Biochemist: What surface of the target does this binder cover?

Structural biologist: It covers an exposed strand and the neighbouring loops of UPF0102 protein SAMN05660964_00006, from Pseudomonadota. All the structures and outcomes here are computed rather than measured.

Biochemist: The target's sequence is: MDNKPTAPHLQRGISTEQLACEHLQASGLHLLHQNYRLKMGEIDLIMRDGSIIVFVEVRYRKTRRYGGALHSIDPRKQARIIRTAQHYLQYRAPDAQARFDVVAVEGDNTILWIKNAFDTG

The starting minibinder, 88 residues long, is: MEKTYELNGVEMTEEQVREIKDAYQRLLKSGSEAEADRLFSAEAYRILGLDPNKNSKLYKRAFNALRERIKQAPNATPDQLMLGAAAQ

Here is the predicted structure of the unmutated complex.
């Protein structure tokens, strides 16, 4: 059974963002945008979960099951994500409810999806 | 909207993660690690309100992952358990 080569180019053929996107799609979410970028900030994935717009931060944790910092998104990055999301909502979905999720992908293909990962008030 | 964690397809609230960790730690204090490990899934099913007769392989993988994280980081908060083990 050699359907799963370990060559580096095959291991690098699927990005962390693509893995996260595929997981969310398999869970029923619909992709609206990837890498939505404005001057004020960037959002990795914008998805739709039914009537809710979901802004997703994707994180990769290479190897080891320990030692990671809690909440690796610092407050300044959170503020940029929130501001960018508000702009998206204003022009693309002004009446939509929204939430902010984090998807962390680990080297052993463990996927952690945190729904409502931070509160905008 | 409440923060929740989905580990390998199993959704849990912060309080449910805490309850599962606490239950496992009580089992460890009252018996051997091997016995606590055997009883872990039953506690997780009970706390999550899942039907143990649904012999789902998906749930088993998630519970095994959670148990191992608790072993590696017994003092971790729910966020630390889910986002990564606390630094030693």

How do they meet?

Structural biologist: The binder's first strand pairs with the target's, with backbone hydrogen bonds from T4, E6 and nearby N8 to target K115, W113 and I111. Binder E11 forms a salt bridge with target K115, and the binder's fourth helix lies against target Y66, L70, L112 and I114. This design is our template until a variant outperforms it and takes its place.

Biochemist: What happens with the binder substitutions L to M at position 7, M to I at 82 and A to K at 85?

Structural biologist: The modelled interaction gets weaker. In the template's fourth helix, M82 rests on target L112, while A85 meets target R65 and Y66. The variant cannot be placed reliably, so its contacts offer no explanation.

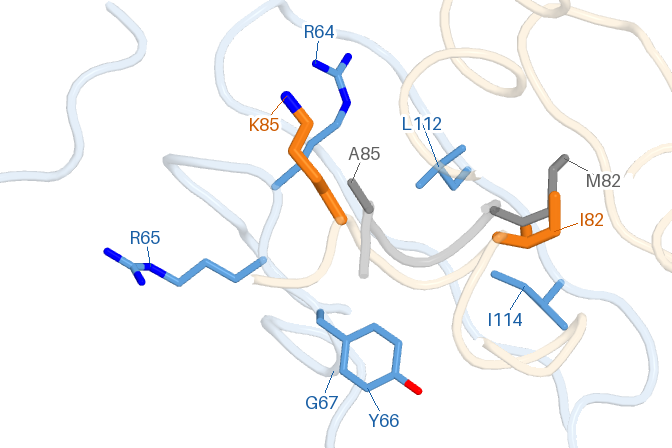
Binder M to I at 82 and A to K at 85 near target R65, Y66 and L112, with old side chains gray, new ones orange and target residues blue. Throughout, dashed lines are the polar contacts of just the one model drawn; some don't hold up in repeat predictions, and the text doesn't count them.

Biochemist: And Y to V at position 5, D to I at 79 and Q to N at 80?

Structural biologist: A large predicted loss, with no dependable pose. Template Y5 lies against target I114, and D79 and Q80 sit by target L70. Valine may cover less of the target strand than tyrosine, but its effect isn't isolated.

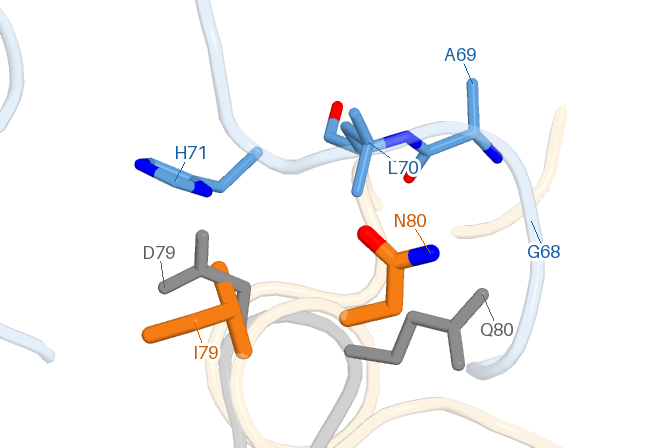
Binder D to I at 79 and Q to N at 80 beside target A69, L70 and H71.

Biochemist: What about R to L at position 69, Q to E at 80 and A to V at 85?

Structural biologist: That is computed to be favorable, and becomes the template. Position 69, in the third helix, trades a salt bridge with target E106 for nonpolar contact with target L70, which binder E80 also meets. V85 loses hold of the target loop. The binder shifts, giving up the N8 backbone pairing, while its L7 reaches target L112 and its K3 bonds to the backbone of target A117. No substitution can take the credit alone.

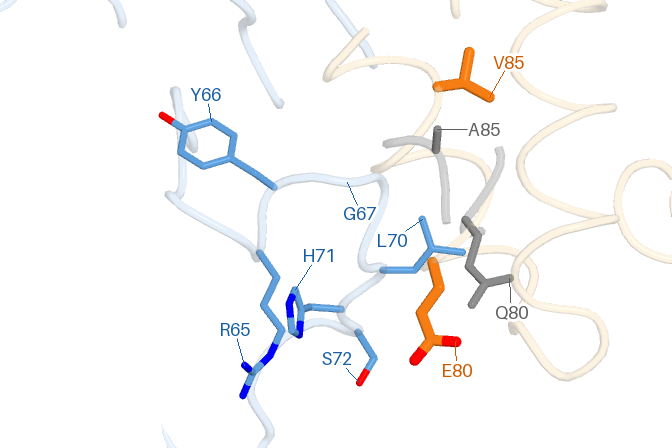
Binder Q to E at 80 and A to V at 85 with target R65, Y66 and L70.

Biochemist: How about T to D at position 4, L to S at 69 and Q to S at 72?

Structural biologist: The modelled interaction gets much weaker. Binder D4 keeps the backbone pairing with target K115, but neither serine holds a contact. Losing leucine's nonpolar surface against target L70 may contribute.

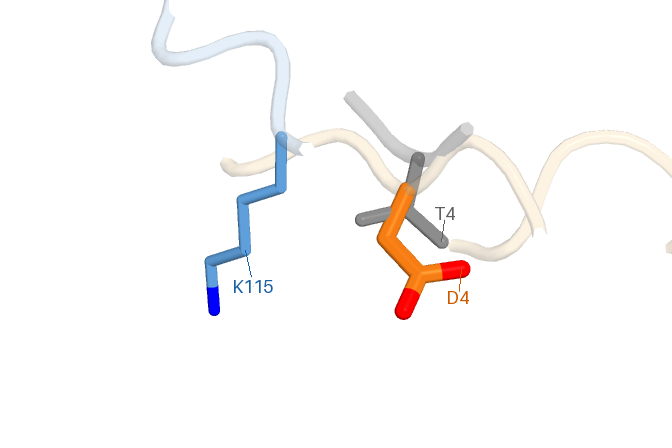
Binder T to D at 4 beside target K115.

Biochemist: What comes of K to Y at position 3, E to L at 6 and L to F at 83?

Structural biologist: They are computed to be strongly unfavorable. All three replaced residues engage the target: K3 at I114, N116 and A117, E6 at H23 and W113, and L83 at L112. The variant's placement is too uncertain to show which matters.

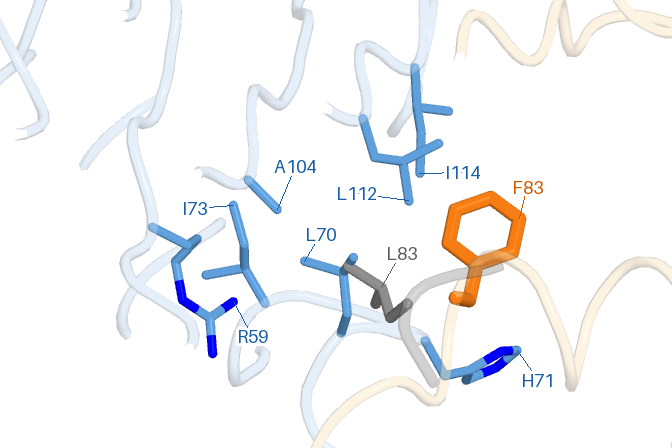
Binder L to F at 83 among target L70, H71, L112 and I114.

Biochemist: And E to P at position 6, E to L at 11 and G to N at 84?

Structural biologist: A large predicted loss, again without a trustworthy pose. Proline lacks the amide hydrogen for pairing with target W113, and leucine cannot form the salt bridge to target K115. Either could hurt, as could enlarging binder G84 beside target L70.

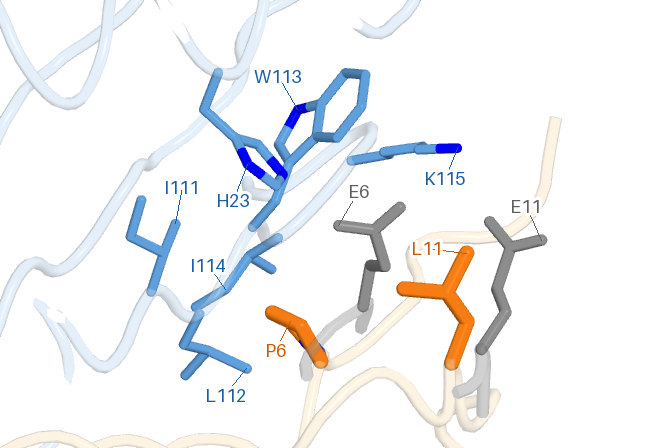
Binder E to P at 6 and E to L at 11, laid onto the template's pose, near target H23, W113 and K115.

Biochemist: What does E to K at position 80 do alone?

Structural biologist: It weakens the modelled interaction. Lysine loses glutamate's contact with target L70, and elsewhere binder L83 leaves target L112 and binder K3 loses contacts near the strand's end. The charge reversal seems to alter the binder's seating, though no lost salt bridge explains it.

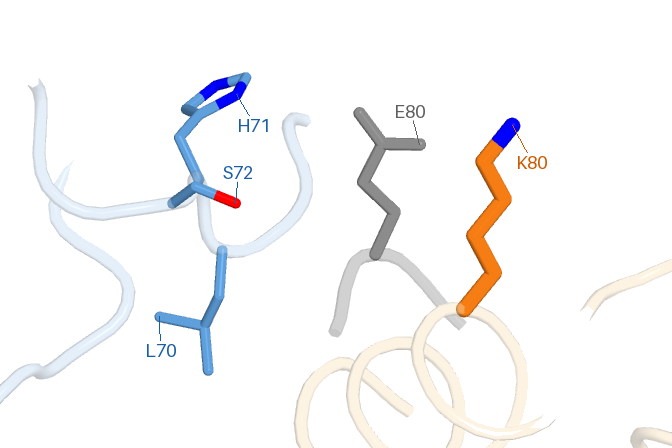
Binder E to K at 80 beside target L70, H71 and S72.

Biochemist: What about N to D at position 8, N to D at 64, A to F at 76 and T to S at 77?

Structural biologist: A predicted loss. Binder D8 meets target T110 and hydrogen bonds to target I111, while the other three make no lasting contact. The binder moves and its L83 comes off target L112, which may outweigh the new bonds.

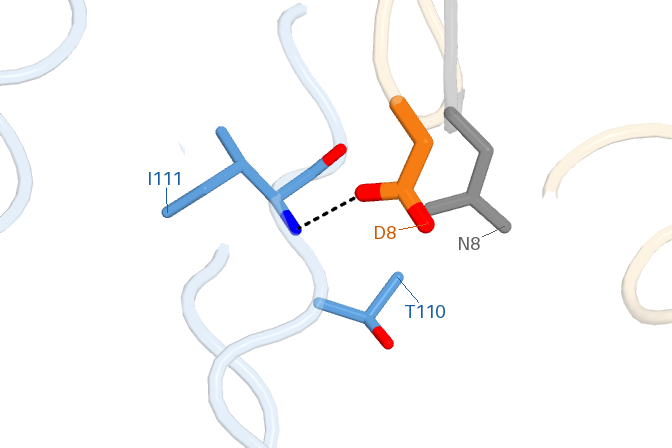
Binder N to D at 8 with target T110 and I111.

Biochemist: And E to W at position 2, E to D at 80 and A to G at 87?

Structural biologist: The modelled interaction becomes far weaker. Binder W2 only grazes the target, as E2 does, G87 has no stable contact, and the shorter D80 no longer meets target L70. In the shifted pose, binder Y5 and L83 both leave target L112, a plausible cost.

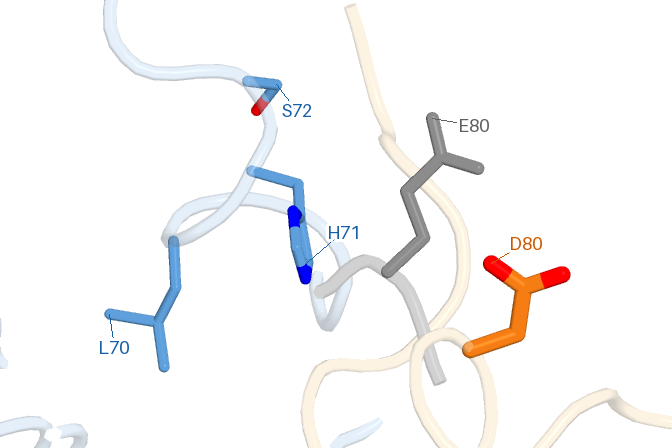
Binder E to D at 80 near target L70, H71 and S72.

Biochemist: How do Y to F at position 5, E to A at 11, L to E at 69 and E to K at 80 fare?

Structural biologist: They are computed to be very unfavorable. Binder F5 still covers target L112 and I114, but A11 loses the salt bridge, and E69 and K80 both lose target L70. K80 is already costly alone, and the others probably add to that.

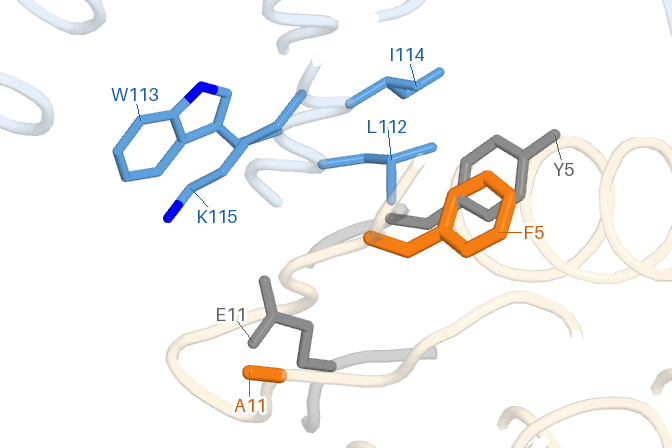
Binder Y to F at 5 and E to A at 11 along target L112, I114 and K115.

Biochemist: What about A to F at position 76 by itself?

Structural biologist: A predicted gain, and the new template. Alanine in this binder loop only brushes target L70, whereas phenylalanine reaches target Y66 and G67, presumably burying more surface. It makes no such contact in the earlier combination, so its partners appear to matter.

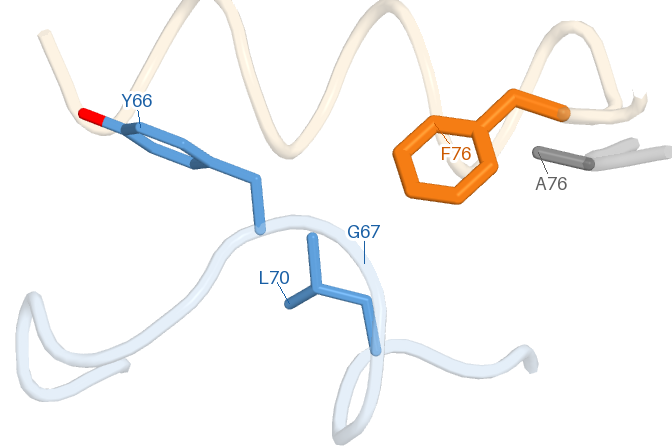
Binder A to F at 76 with target Y66, G67 and L70.

Biochemist: Then E to V at position 6, I to L at 20, N to R at 64 and T to S at 77?

Structural biologist: The modelled interaction gets weaker. Binder V6 keeps the pairing and packing with target W113 but loses the hydrogen bond to target H23. The other three make no stable target contact before or after.

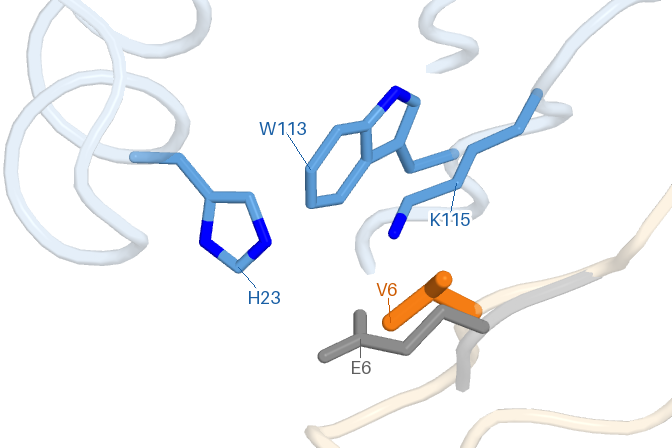
Binder E to V at 6 near target H23, W113 and K115.

Biochemist: And E to V at position 6 alone?

Structural biologist: A large predicted loss. The bond to target H23 goes again, and now the binder shifts, taking its Y5 off target L112. Binder L69 and F76, which both rest on target Y66 in this template, lose that contact too.

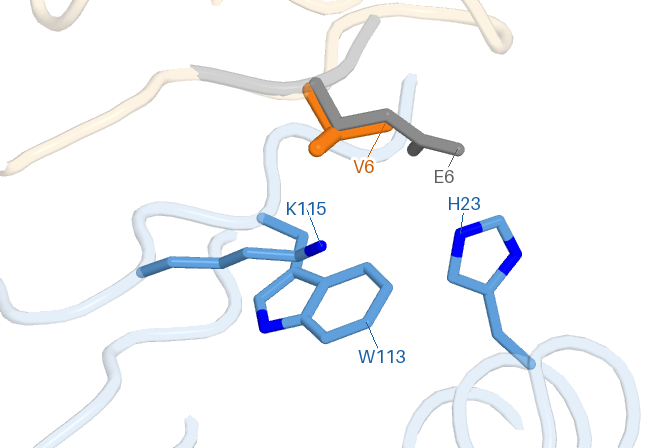
The lone binder substitution E to V at 6, with target H23, W113 and K115.

Biochemist: What follows from F to E at position 76, L to I at 83 and A to E at 87?

Structural biologist: A much weaker modelled interaction. Neither glutamate engages the target, so the ring's contact with target Y66 and G67 goes unreplaced. The pose changes, and binder I83 keeps target L70 but swaps L112 for I114. Either packing change could contribute.

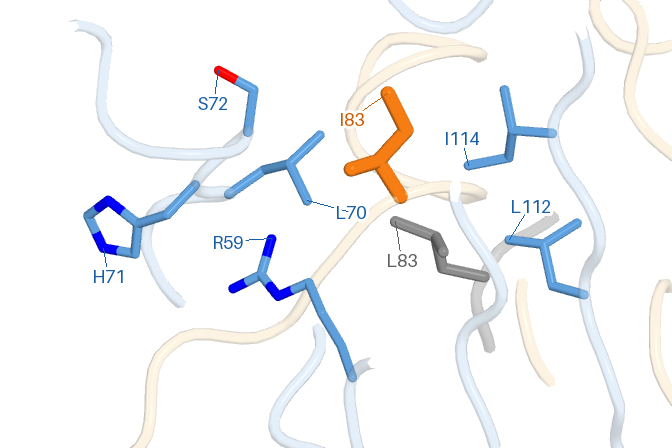
Binder L to I at 83, with the old binder laid onto the new pose, near target L70, L112 and I114.

Biochemist: What about E to V at position 6, R to K at 46, L to Y at 69 and F to A at 76?

Structural biologist: The modelled interaction gets stronger, making this the template. Binder Y69 takes over leucine's contact with target Y66, and the backbone of binder Q88 gains a hydrogen bond to target R64. V6 stays paired with target W113, while binder K46 and A76 hold no contact. Perhaps the new ring makes up for the one removed, but nothing isolates it, and the contacts don't explain why valine is now tolerated.

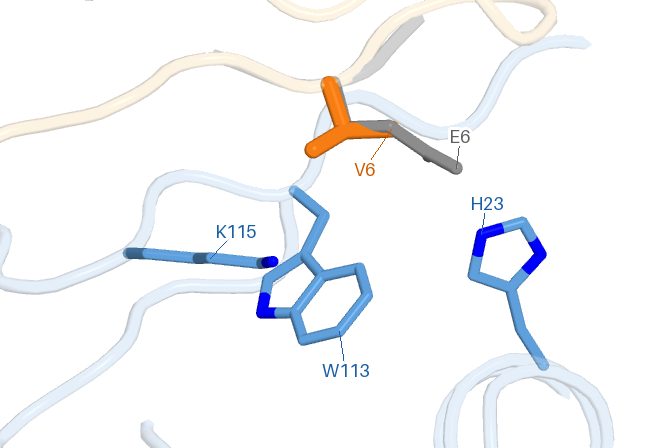
Binder E to V at 6 in this combination, beside target H23, W113 and K115.

Biochemist: And K to Y at position 60, Y to L at 69, Q to L at 72 and A to G at 73?

Structural biologist: That is computed to be strongly unfavorable. Binder positions 69 and 73 lose their packing against target Y66, L72 merely skims that loop, and Y60 makes no lasting contact. The binder shifts and its A87 and Q88 lose their bonds to target R64, which new contacts with target K115 apparently cannot offset.

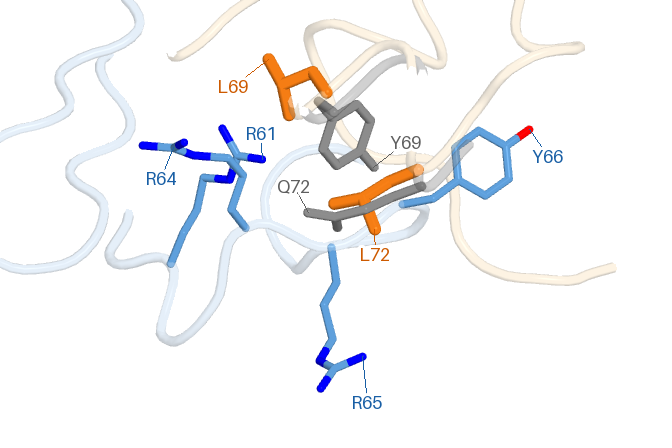
Binder Y to L at 69 and Q to L at 72, with the old binder laid onto the new pose, near target R61, R64, R65 and Y66.

Biochemist: Which design is best overall?

Structural biologist: The current template, a large predicted gain over the start, with a confidently modelled interface. It carries V6, K46, Y69, E80 and V85, and reads: MEKTYVLNGVEMTEEQVREIKDAYQRLLKSGSEAEADRLFSAEAYKILGLDPNKNSKLYKRAFNALREYIKQAPNATPDELMLGVAAQ

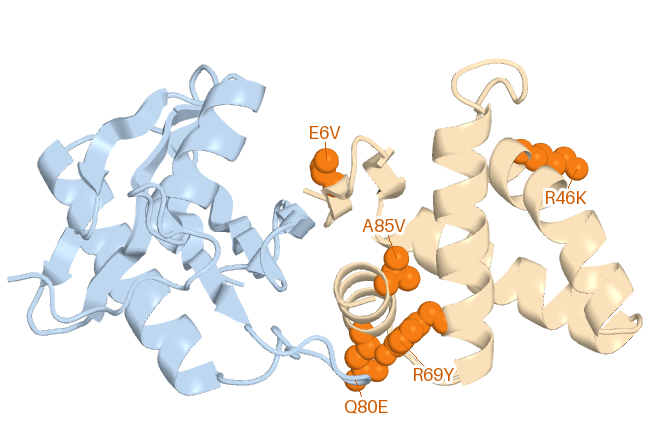
The final complex, with the target pale blue, the binder pale orange and side chains that differ from the start as orange spheres.

Biochemist: So what does this target want from a binder?

Structural biologist: The predictions favor a paired strand together with a hold on the neighbouring loop. Binder positions 4 and 6 need backbones able to pair with target K115 and W113, flanked by K3 against target I114, N116 and A117 and an acidic residue at 11 facing target K115. Hydrophobic side chains at binder positions 5, 7, 82 and 83 cover target L112. An aromatic ring against target Y66 is also favored, supplied from 76 or, in the best design, from 69 with A73 alongside, while the binder's tail bonds to target R64.

The predictions disfavor lysine in place of glutamate at 80, and valine at 6 without accompanying changes. With less certainty, since the evidence comes from combinations, they argue against proline in the paired strand, serine or glutamate at 69, losing the charge at 11, and changes that uncover target L112 or Y66.